Mutating a minibinder against the transcriptional regulatory protein UhpA

The starting design was an 86-residue minibinder that set its first helix and its β-sheet against UhpA, a transcriptional regulatory protein from Rhodobacterales. All structures and binding effects described here were predicted by computation, and none was measured.

Target sequence, possibly a single domain: MKRLLIADDHLMIGSAMVYLLKQLDPSIHTVSVGSAKAALETVAEGKPFDLVLLDYDMPGTNGIKGMGLIHKDHPEQTVGIISGRTEPHLVKAAIAAGAVGWLPKSMSDEPLLHALRMMAAGGQFVPTDVLAELKSNDDRWDLFSEAEQRVAKQLAQGLSDKEIALSLELEPKTIRNHVRNILRKAGAESRTKFALAFHESR

Starting binder: SNRDYRTAWEIVERAYELLKEEGIRMLYFGMNARDGYVELIVRADGLELIASIRLSKGRIRVDVSSSKTGDTESAIRKVRRVLERL

In silico complex, binder last:
């Protein structure tokens, strides 16, 4: 992870995070902004961020809505949520909307760095209480975004990217991007490994 | 044990059940397919520990560590012993 953007309306929190991450890993360039709108503007400036981390409880445009605005124009941007709240239904809503993870603000320094690196690599990082809420095989889809779920279900049936693109009336490039993200989130080495693990719902 | 894991999800699910059986709380989990890599944040004996689980050449490798100095080795060995059953 080389570049991180953090949005929190409490500017002291953003500044403290920049300082902390510089002490833990000086190679990370961290930018802090005060709103979801400022985060979108910063992403639009064209320097890529490995991760955009949005505070959930920002006034006006919360972190989930802010993520939606970023993804409208920058759908490949990796976005995670940070919050003092950890309710599983909020975490699941963020994941469904496209977040790669949810970080509690109370996380210790070294675990925080590990979580940020995981999310920046496109992997998923979430509180375990989300697992306790997954009470059936069908609930495992809840850890993919709604867009990814449509692709992931056909991927699990063994369809090719071209077949999925035709079925969903989307461009093949869009499907390739979703498949890449789905495999990363599932921790699957290949589409074959993913299909074998997720196939049982036929 | 050497189970045949097809995804990091299967590793996380199994680790959750093994840790729960032993009264070890799993707080957070993360995974990345590119590296065959799972990372857990767990609490054992009042300590927060980082467990890194890597699938390499069909074998699970477990590394358990603490960011705290001091007397952490008992908690680390406890968690490592449980996760080596993966």
């Amino acid at each position: 992870m080389k570049r991180l953007l953090i949005a929190d309306d409490h500017l002291m929190i953003g500044s403290a995070m920049v300082y902390l991450l510089k002490q833990l890993d000086p190679s990370i360039h961290t930018v802090s902004v005060g709103s979801a709108k400022a985060a979108l503007e910063t992403v639009a400036e064209g320097k890529p961020f490995d991760l955009v981390l949005l505070d959930y409880d920002m006034p006006g445009t919360n972190g989930i809505k802010g993520m939606g605005l970023i993804h409208k124009d920058h759908p490949e941007q990796t976005v995670g949520i940070i919050s003092g709240r950890t309710e599983p239904h909020l975490v699941k809503a963020a994941i469904a909307a496209g977040a790669v993870g949810w970080l509690p603000k109370s996380m210790s320094d070294e675990p925080l760095l590990h979580a940020l690196r995981m999310m920046a690599a496109g992997g998923q990082f979430v509180p375990t209480d989300v697992l306790a809420e997954l009470k059936s095989n069908d609930d495992r889809w809840d850890l993919f975004s709604e867009a990814e779920q449509r692709v992931a279900k056909q991927l699990a049936q063994g369809l090719s990217d071209k077949e999925i693109a035709l079925s969903l009336e989307l461009e093949p490039k869009t499907i390739r991007n979703h498949v890449r993200n789905i495999l990363r989130k599932a921790g699957a080495e290949s589409r074959t490994k993913f299909a074998l693990a997720f196939h049982e719902s036929r | 044990s050497n189970r045949d894991y097809r995804t990091a999800w299967e590793i996380v699910e199994r680790a959750y059940e093994l840790l729960k059986e032993e009264g070890i709380r799993m707080l957070y989990f993360g995974m990345n397919a590119r590296d065959g890599y799972v990372e857990l944040i767990v609490r054992a004996d009042g300590l927060e520990l980082i467990a890194s689980i890597r699938l390499s050449k069909g074998r699970i490798r477990v590394d358990v560590s603490s960011s705290k100095t001091g007397d952490t080795e008992s908690a680390i060995r406890k968690v490592r012993r449980v996760l080596e059953r993966l």

Residues numbered above 100 belong to the target, and all others named here to the binder. The binder's first strand lay along a target strand and the loop after it, with backbone hydrogen bonds joining M31 to Q124, F29 to V126 and L27 to T128. Y28 rested in a nonpolar patch formed by P104, M107, F125, V126 and P127, while the next strands covered P111, H114 and M118. The binder's first helix touched L131 and reached toward the target's C-terminal region. Each step mutated the working design, meaning the best one found up to that point.

1. Y28H left predicted binding about the same. Histidine kept the hydrogen bond from its backbone to target T128 and most of the nonpolar contacts, losing V126. A smaller ring apparently covered this patch adequately, but it offered no clear gain, and the starting sequence remained the working design.

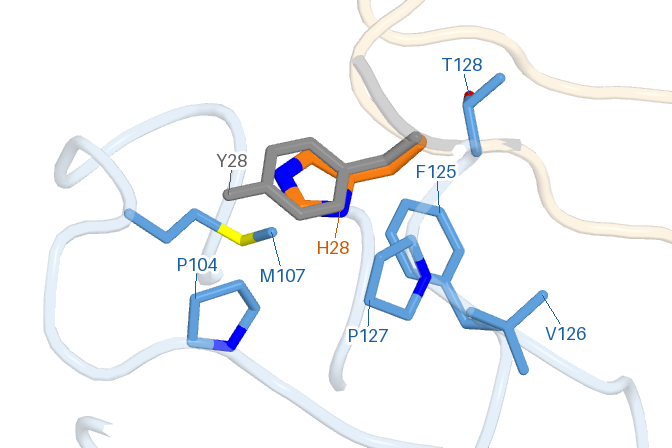
Binder mutation Y28H beside target P104, M107 and F125 to T128, with the old side chain gray, the new one orange and target residues blue. The close-ups each come from a single predicted structure, whose polar contacts are dashed; the text goes by what most predictions agree on, which may be fewer bonds.

2. E39Q was computed to be roughly neutral. Glutamine preserved the hydrogen bond to target H114 but no longer touched M118. An amide can hydrogen-bond to histidine much as a carboxylate can, which suggests that the negative charge was dispensable. The mutation was not kept.

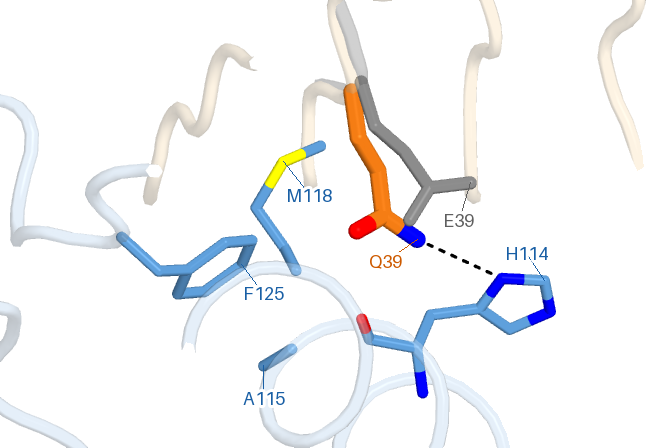
Binder mutation E39Q with target H114, A115, M118 and F125.

3. With T7I, M26N and Y28V together, the modelled interface deteriorated. I7 lost contact with target A188 and A197, N26 still hydrogen-bonded to T128, and V28 reached only P104 and F125 within the nonpolar patch. The binder also shifted, taking R6 away from L196 and A197. Valine may have been too short for the patch, although its effect could not be separated from the others. All three were discarded.

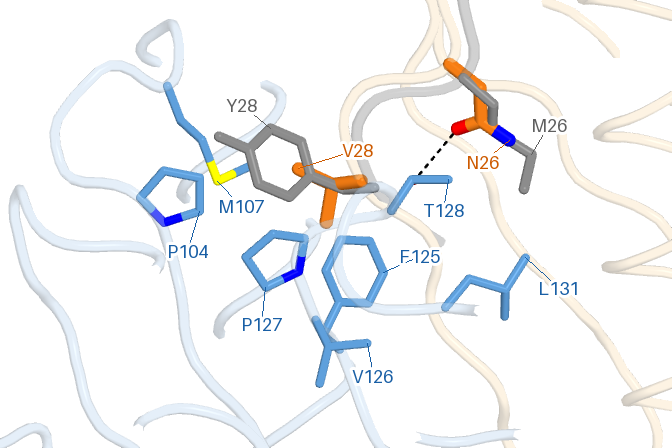
Binder mutations Y28V and M26N near target P104, M107, F125 to T128 and L131.

4. Y5R was predicted to improve binding greatly. Tyrosine had made no steady contact, whereas arginine formed salt bridges with target D138 and D142. The binder settled into a new position, in which R6 left L196 and A197 and W9 met K135 and D138. A long, positively charged side chain suits acidic residues on successive helical turns, and it probably anchored the binder's helix there. This variant became the working design.

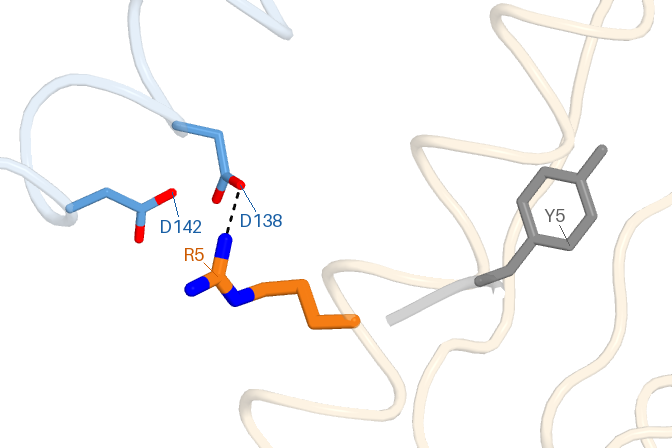
Binder mutation Y5R with target D138 and D142, the old binder overlaid on the new pose.

5. The predicted effect of E13A, Y28H and E48K was strongly negative. A13 lost contact with target K135, H28 lost V126, and K48 gave up the hydrogen bond to S108. The salt bridges of R5 disappeared too. Since Y28H alone had been neutral in the starting design, the glutamate replacements were the likelier cause. The working design was unchanged.

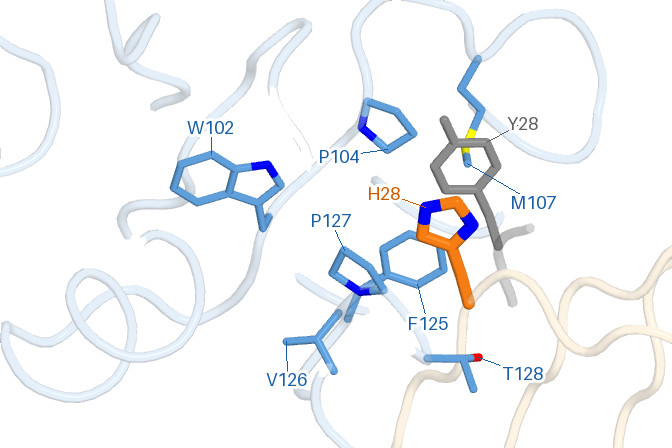
Binder mutation Y28H among target W102, P104, M107 and F125 to T128.

6. N2S, F29M and I50R made the design far less likely to bind, by the model. The variant could not be placed reliably on the target, so its contacts were unknown. Previously, N2 had only grazed the surface, but F29 had lain against target V126, P127, T128 and L131, and I50 against E110, P111 and H114. Removing an aromatic ring and putting a charge at a packed site could each have disturbed the center of the interface. None of the mutations was kept.

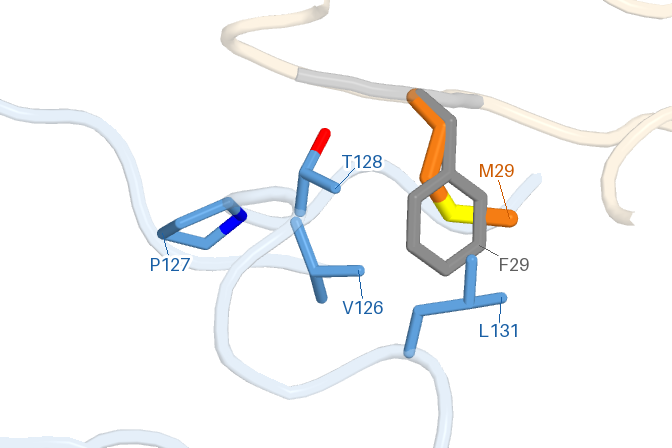
Binder mutation F29M with target V126, P127, T128 and L131, the variant overlaid on the earlier design's pose.

7. W9L, M31I and S66P were together computed to be favorable. Leucine still touched target K135 and D138, though it lacked tryptophan's contacts with L131 and L134 and its hydrogen bond to D138. I31 maintained the backbone pairing with Q124, and position 66 made no steady contact before or after. R5 gained a hydrogen bond to Q124 and lost its salt bridge to D142. The smaller leucine may have let the helix sit better, but the contacts did not clearly explain the gain. All three entered the working design.

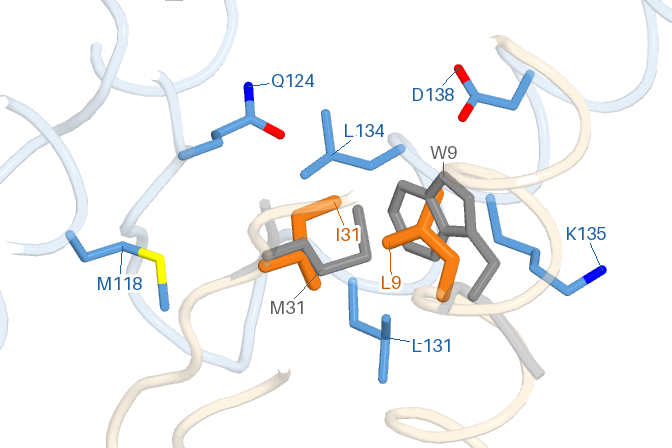
Binder mutations W9L and M31I with target M118, Q124, L131, L134, K135 and D138.

8. V12L was predicted to impair binding severely. Both side chains touched target L131, so the contacts offered no explanation. One possibility is that the space between the binder's helix and the target fitted valine closely, and that even one extra carbon crowded it. Valine was retained.

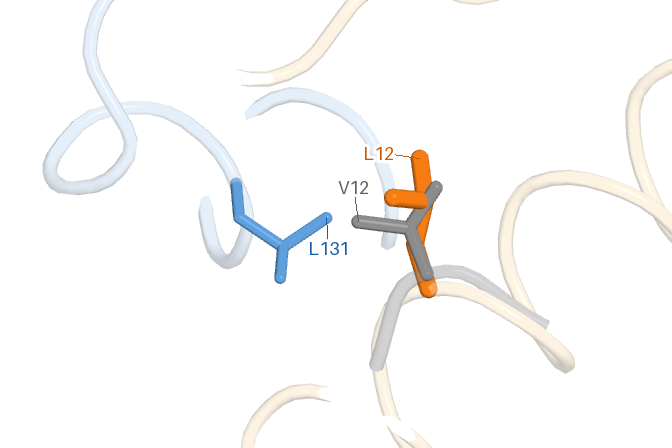
Binder mutation V12L next to target L131.

9. After R6N, V12Y and Y28M, the modelled interface deteriorated sharply. N6 lost arginine's salt bridges to target D139 and D142. Y12 reached T128 as well as L131, and M28 kept the contacts of the tyrosine it replaced. Nearby, L9 parted from D138, and F29 no longer nestled against V126. Crowding at position 12 would agree with step 8, although the lost charge pairing may also have mattered. The set was dropped.

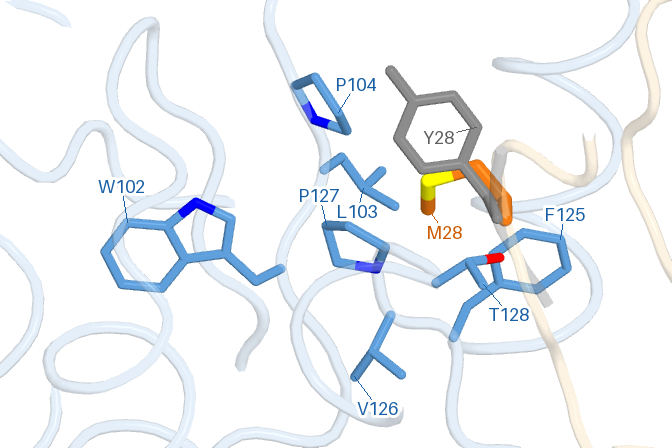
Binder mutation Y28M with target W102 to P104 and F125 to T128.

10. The combination of L9R, F29M and Y37N was computed to be highly unfavorable. R9 left target K135 and D138 and only brushed L131, A132 and L134, while N37 scarcely reached M118. M29 preserved the backbone pairing but exchanged P127 for L134. R5 also lost its bonds to Q124 and D138. A second arginine may have displaced R5, and polar asparagine was probably a poor partner for methionine, but no single cause was isolated. The working design stood.

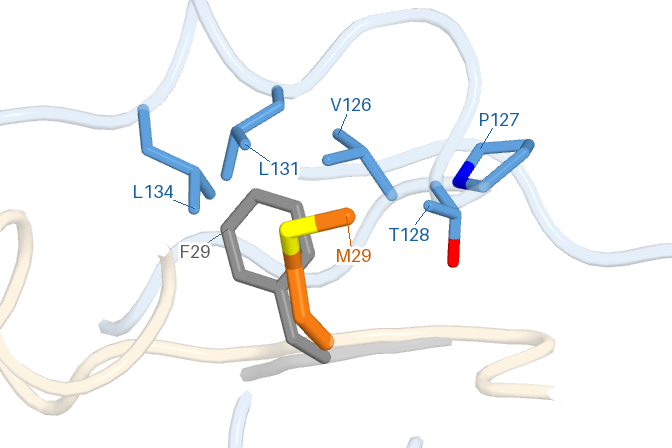
Binder mutation F29M beside target V126 to T128, L131 and L134.

11. Y28F had essentially no predicted effect. Phenylalanine covered the same nonpolar patch, and its backbone still hydrogen-bonded to target T128. The tyrosine hydroxyl therefore seemed to contribute little. Y28 stayed in the working design.

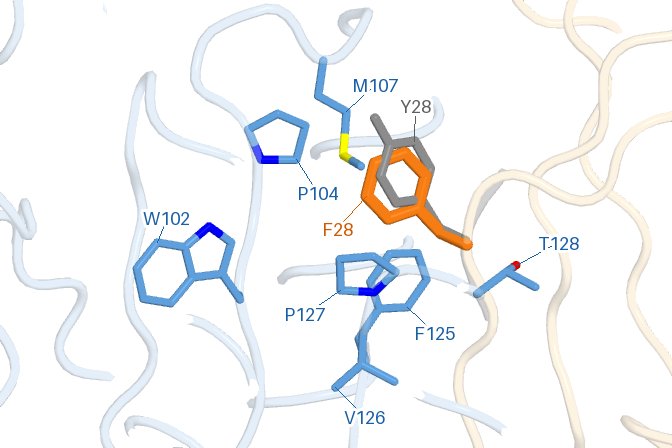
Binder mutation Y28F among target W102, P104, M107 and F125 to T128.

12. With Y28H, Y37L and S67A, the modelled interface improved. Each position kept its partners: H28 lay in the nonpolar patch, L37 against target M118 and A67 against P111. The contacts thus left the gain unexplained. Leucine and alanine may have suited their nonpolar neighbors better than the hydroxyl-bearing residues had, a reading consistent with the earlier neutrality of Y28H. All three were carried forward.

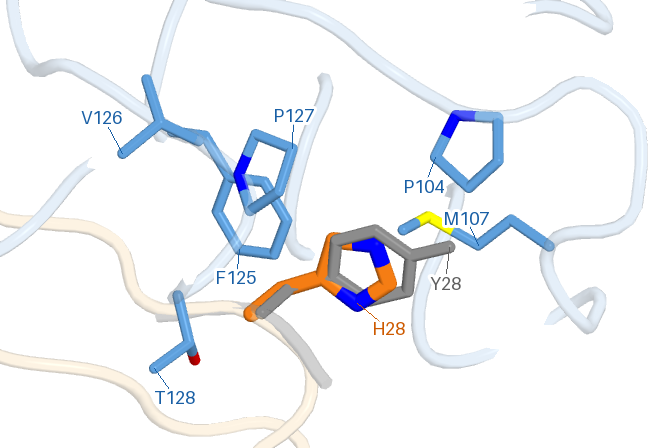
Binder mutation Y28H with target P104, M107 and F125 to T128.

13. R5Y, H28Y and I31M, each a return to the starting residue, had a negative predicted effect. Y5 hydrogen-bonded to target Q124 but lost the salt bridge and other contact with D138, from which L9 also withdrew. Positions 28 and 31 kept their partners, so the missing positive charge was the most plausible cause. The reversions were not adopted.

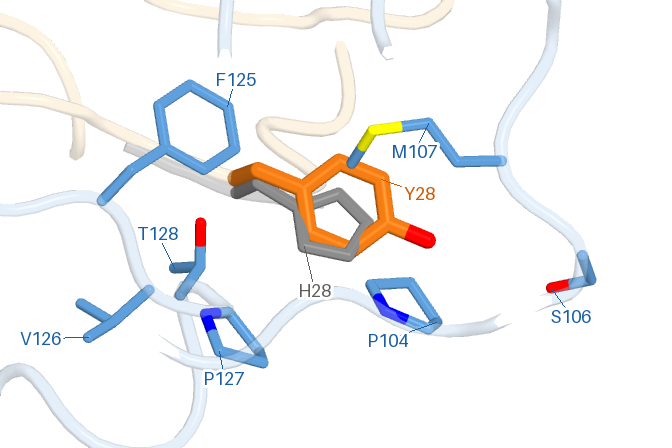
Binder mutation H28Y near target P104, S106, M107 and F125 to T128.

14. A variant carrying L9K, R34E and E48K was less likely to bind, by the model. K9 hydrogen-bonded to the backbone of target L134 but left D138, and R5 lost both Q124 and D138. E34 gave up a hydrogen bond to the backbone of A121, and K48 the one to S108. As in step 10, a positive charge at position 9 coincided with disruption of R5, perhaps through repulsion, though either charge reversal could have contributed. The variant was set aside.

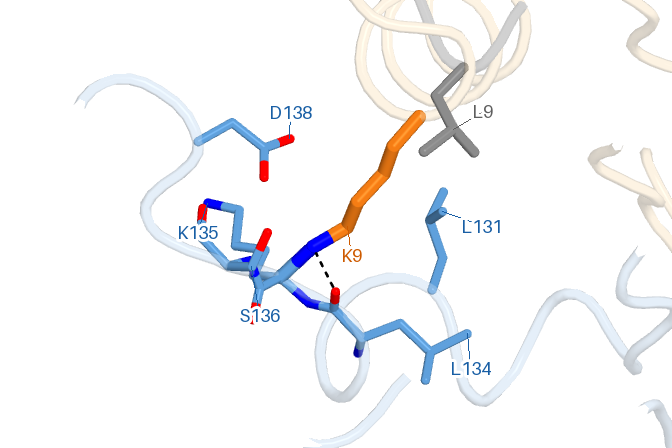
Binder mutation L9K with target L131, L134, K135, S136 and D138.

15. R5Y alone was predicted to impair binding. Tyrosine leaned on target Q124 and hydrogen-bonded to it, but neither Y5 nor L9 touched D138. This isolated one of the reversions of step 13 and suggested that a bond to Q124 could not substitute for charge pairing with D138. The working design kept R5.

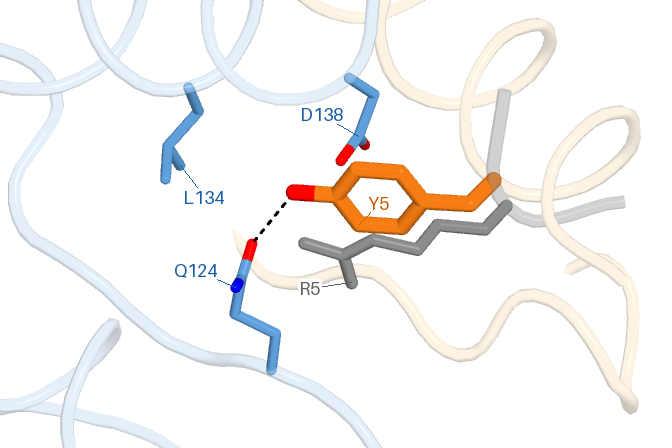
Binder mutation R5Y with target Q124, L134 and D138.

16. For Y16E, I31E and E48D, the predicted effect was large and negative. E16 barely reached target T128 and L131, which the tyrosine ring had covered. E31 kept the backbone pairing with Q124 but put a charge near M118, and the shorter D48 lost the hydrogen bond to S108. New salt bridges from R6 to D139 and from E10 to K135 apparently could not compensate. None of the three was retained.

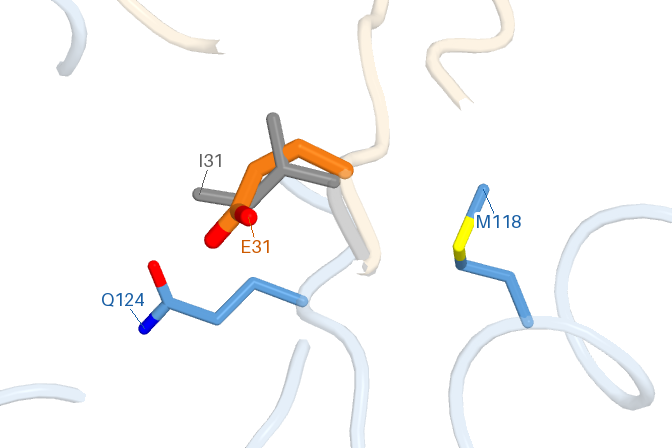
Binder mutation I31E beside target M118 and Q124.

17. N2D, R3Y and M26D were computed to be strongly unfavorable. Positions 2 and 3 lost only glancing contacts. D26, however, lost methionine's contact with target T128 along with the backbone hydrogen bond, and H28 lost its own bond to T128. Disturbance of this end of the paired strand was the likeliest explanation, although M26D was not tested alone. These mutations were discarded.

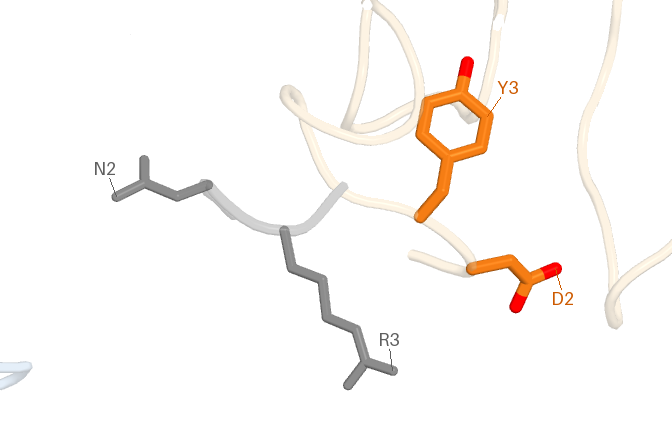
Binder mutations N2D and R3Y, with the old binder overlaid on the new pose and no target residue near enough to be drawn.

The best design overall was the one made in step 12. It carried Y5R, W9L, Y28H, M31I, Y37L, S66P and S67A. Its interface was modelled with confidence, and its predicted binding was far better than that of the starting design.

Final binder: SNRDRRTALEIVERAYELLKEEGIRMLHFGINARDGLVELIVRADGLELIASIRLSKGRIRVDVSPAKTGDTESAIRKVRRVLERL

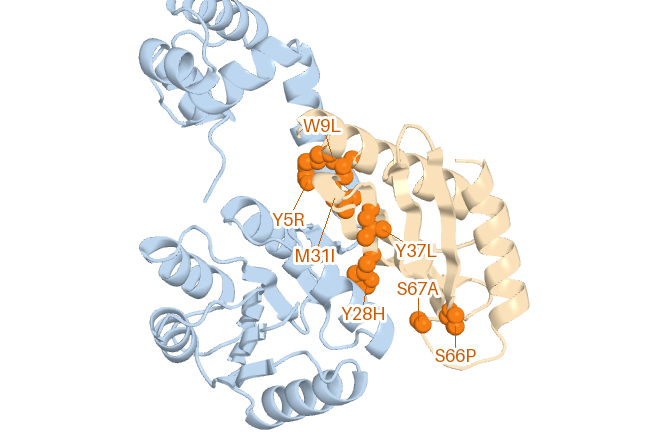
The whole final complex, with the target pale blue, the binder pale orange and side chains that differ from the start shown as orange spheres.

Against this target, the predictions favored a binder whose first strand paired, through the backbone at positions 27, 29 and 31, with target T128, V126 and Q124. Largely nonpolar side chains surrounded that pairing. Position 28 accepted tyrosine, phenylalanine or histidine against the patch around F125, and compact V12 joined aromatic Y16 and F29 at L131. M26 lay against T128, while L37, I41, I50 and A67 covered the target helix bearing P111 and M118. Among the polar contacts, the clearest preference was for arginine at position 5, facing target D138. Glutamate at position 48 reached S108, and either glutamate or glutamine at position 39 served for H114.

The predictions argued against enlarging V12 or returning R5 to tyrosine. With less certainty, because the mutations came in groups, they also disfavored a positive charge at position 9, 48 or 50, an acidic residue at 16, 26 or 31, valine at 28 and methionine at 29.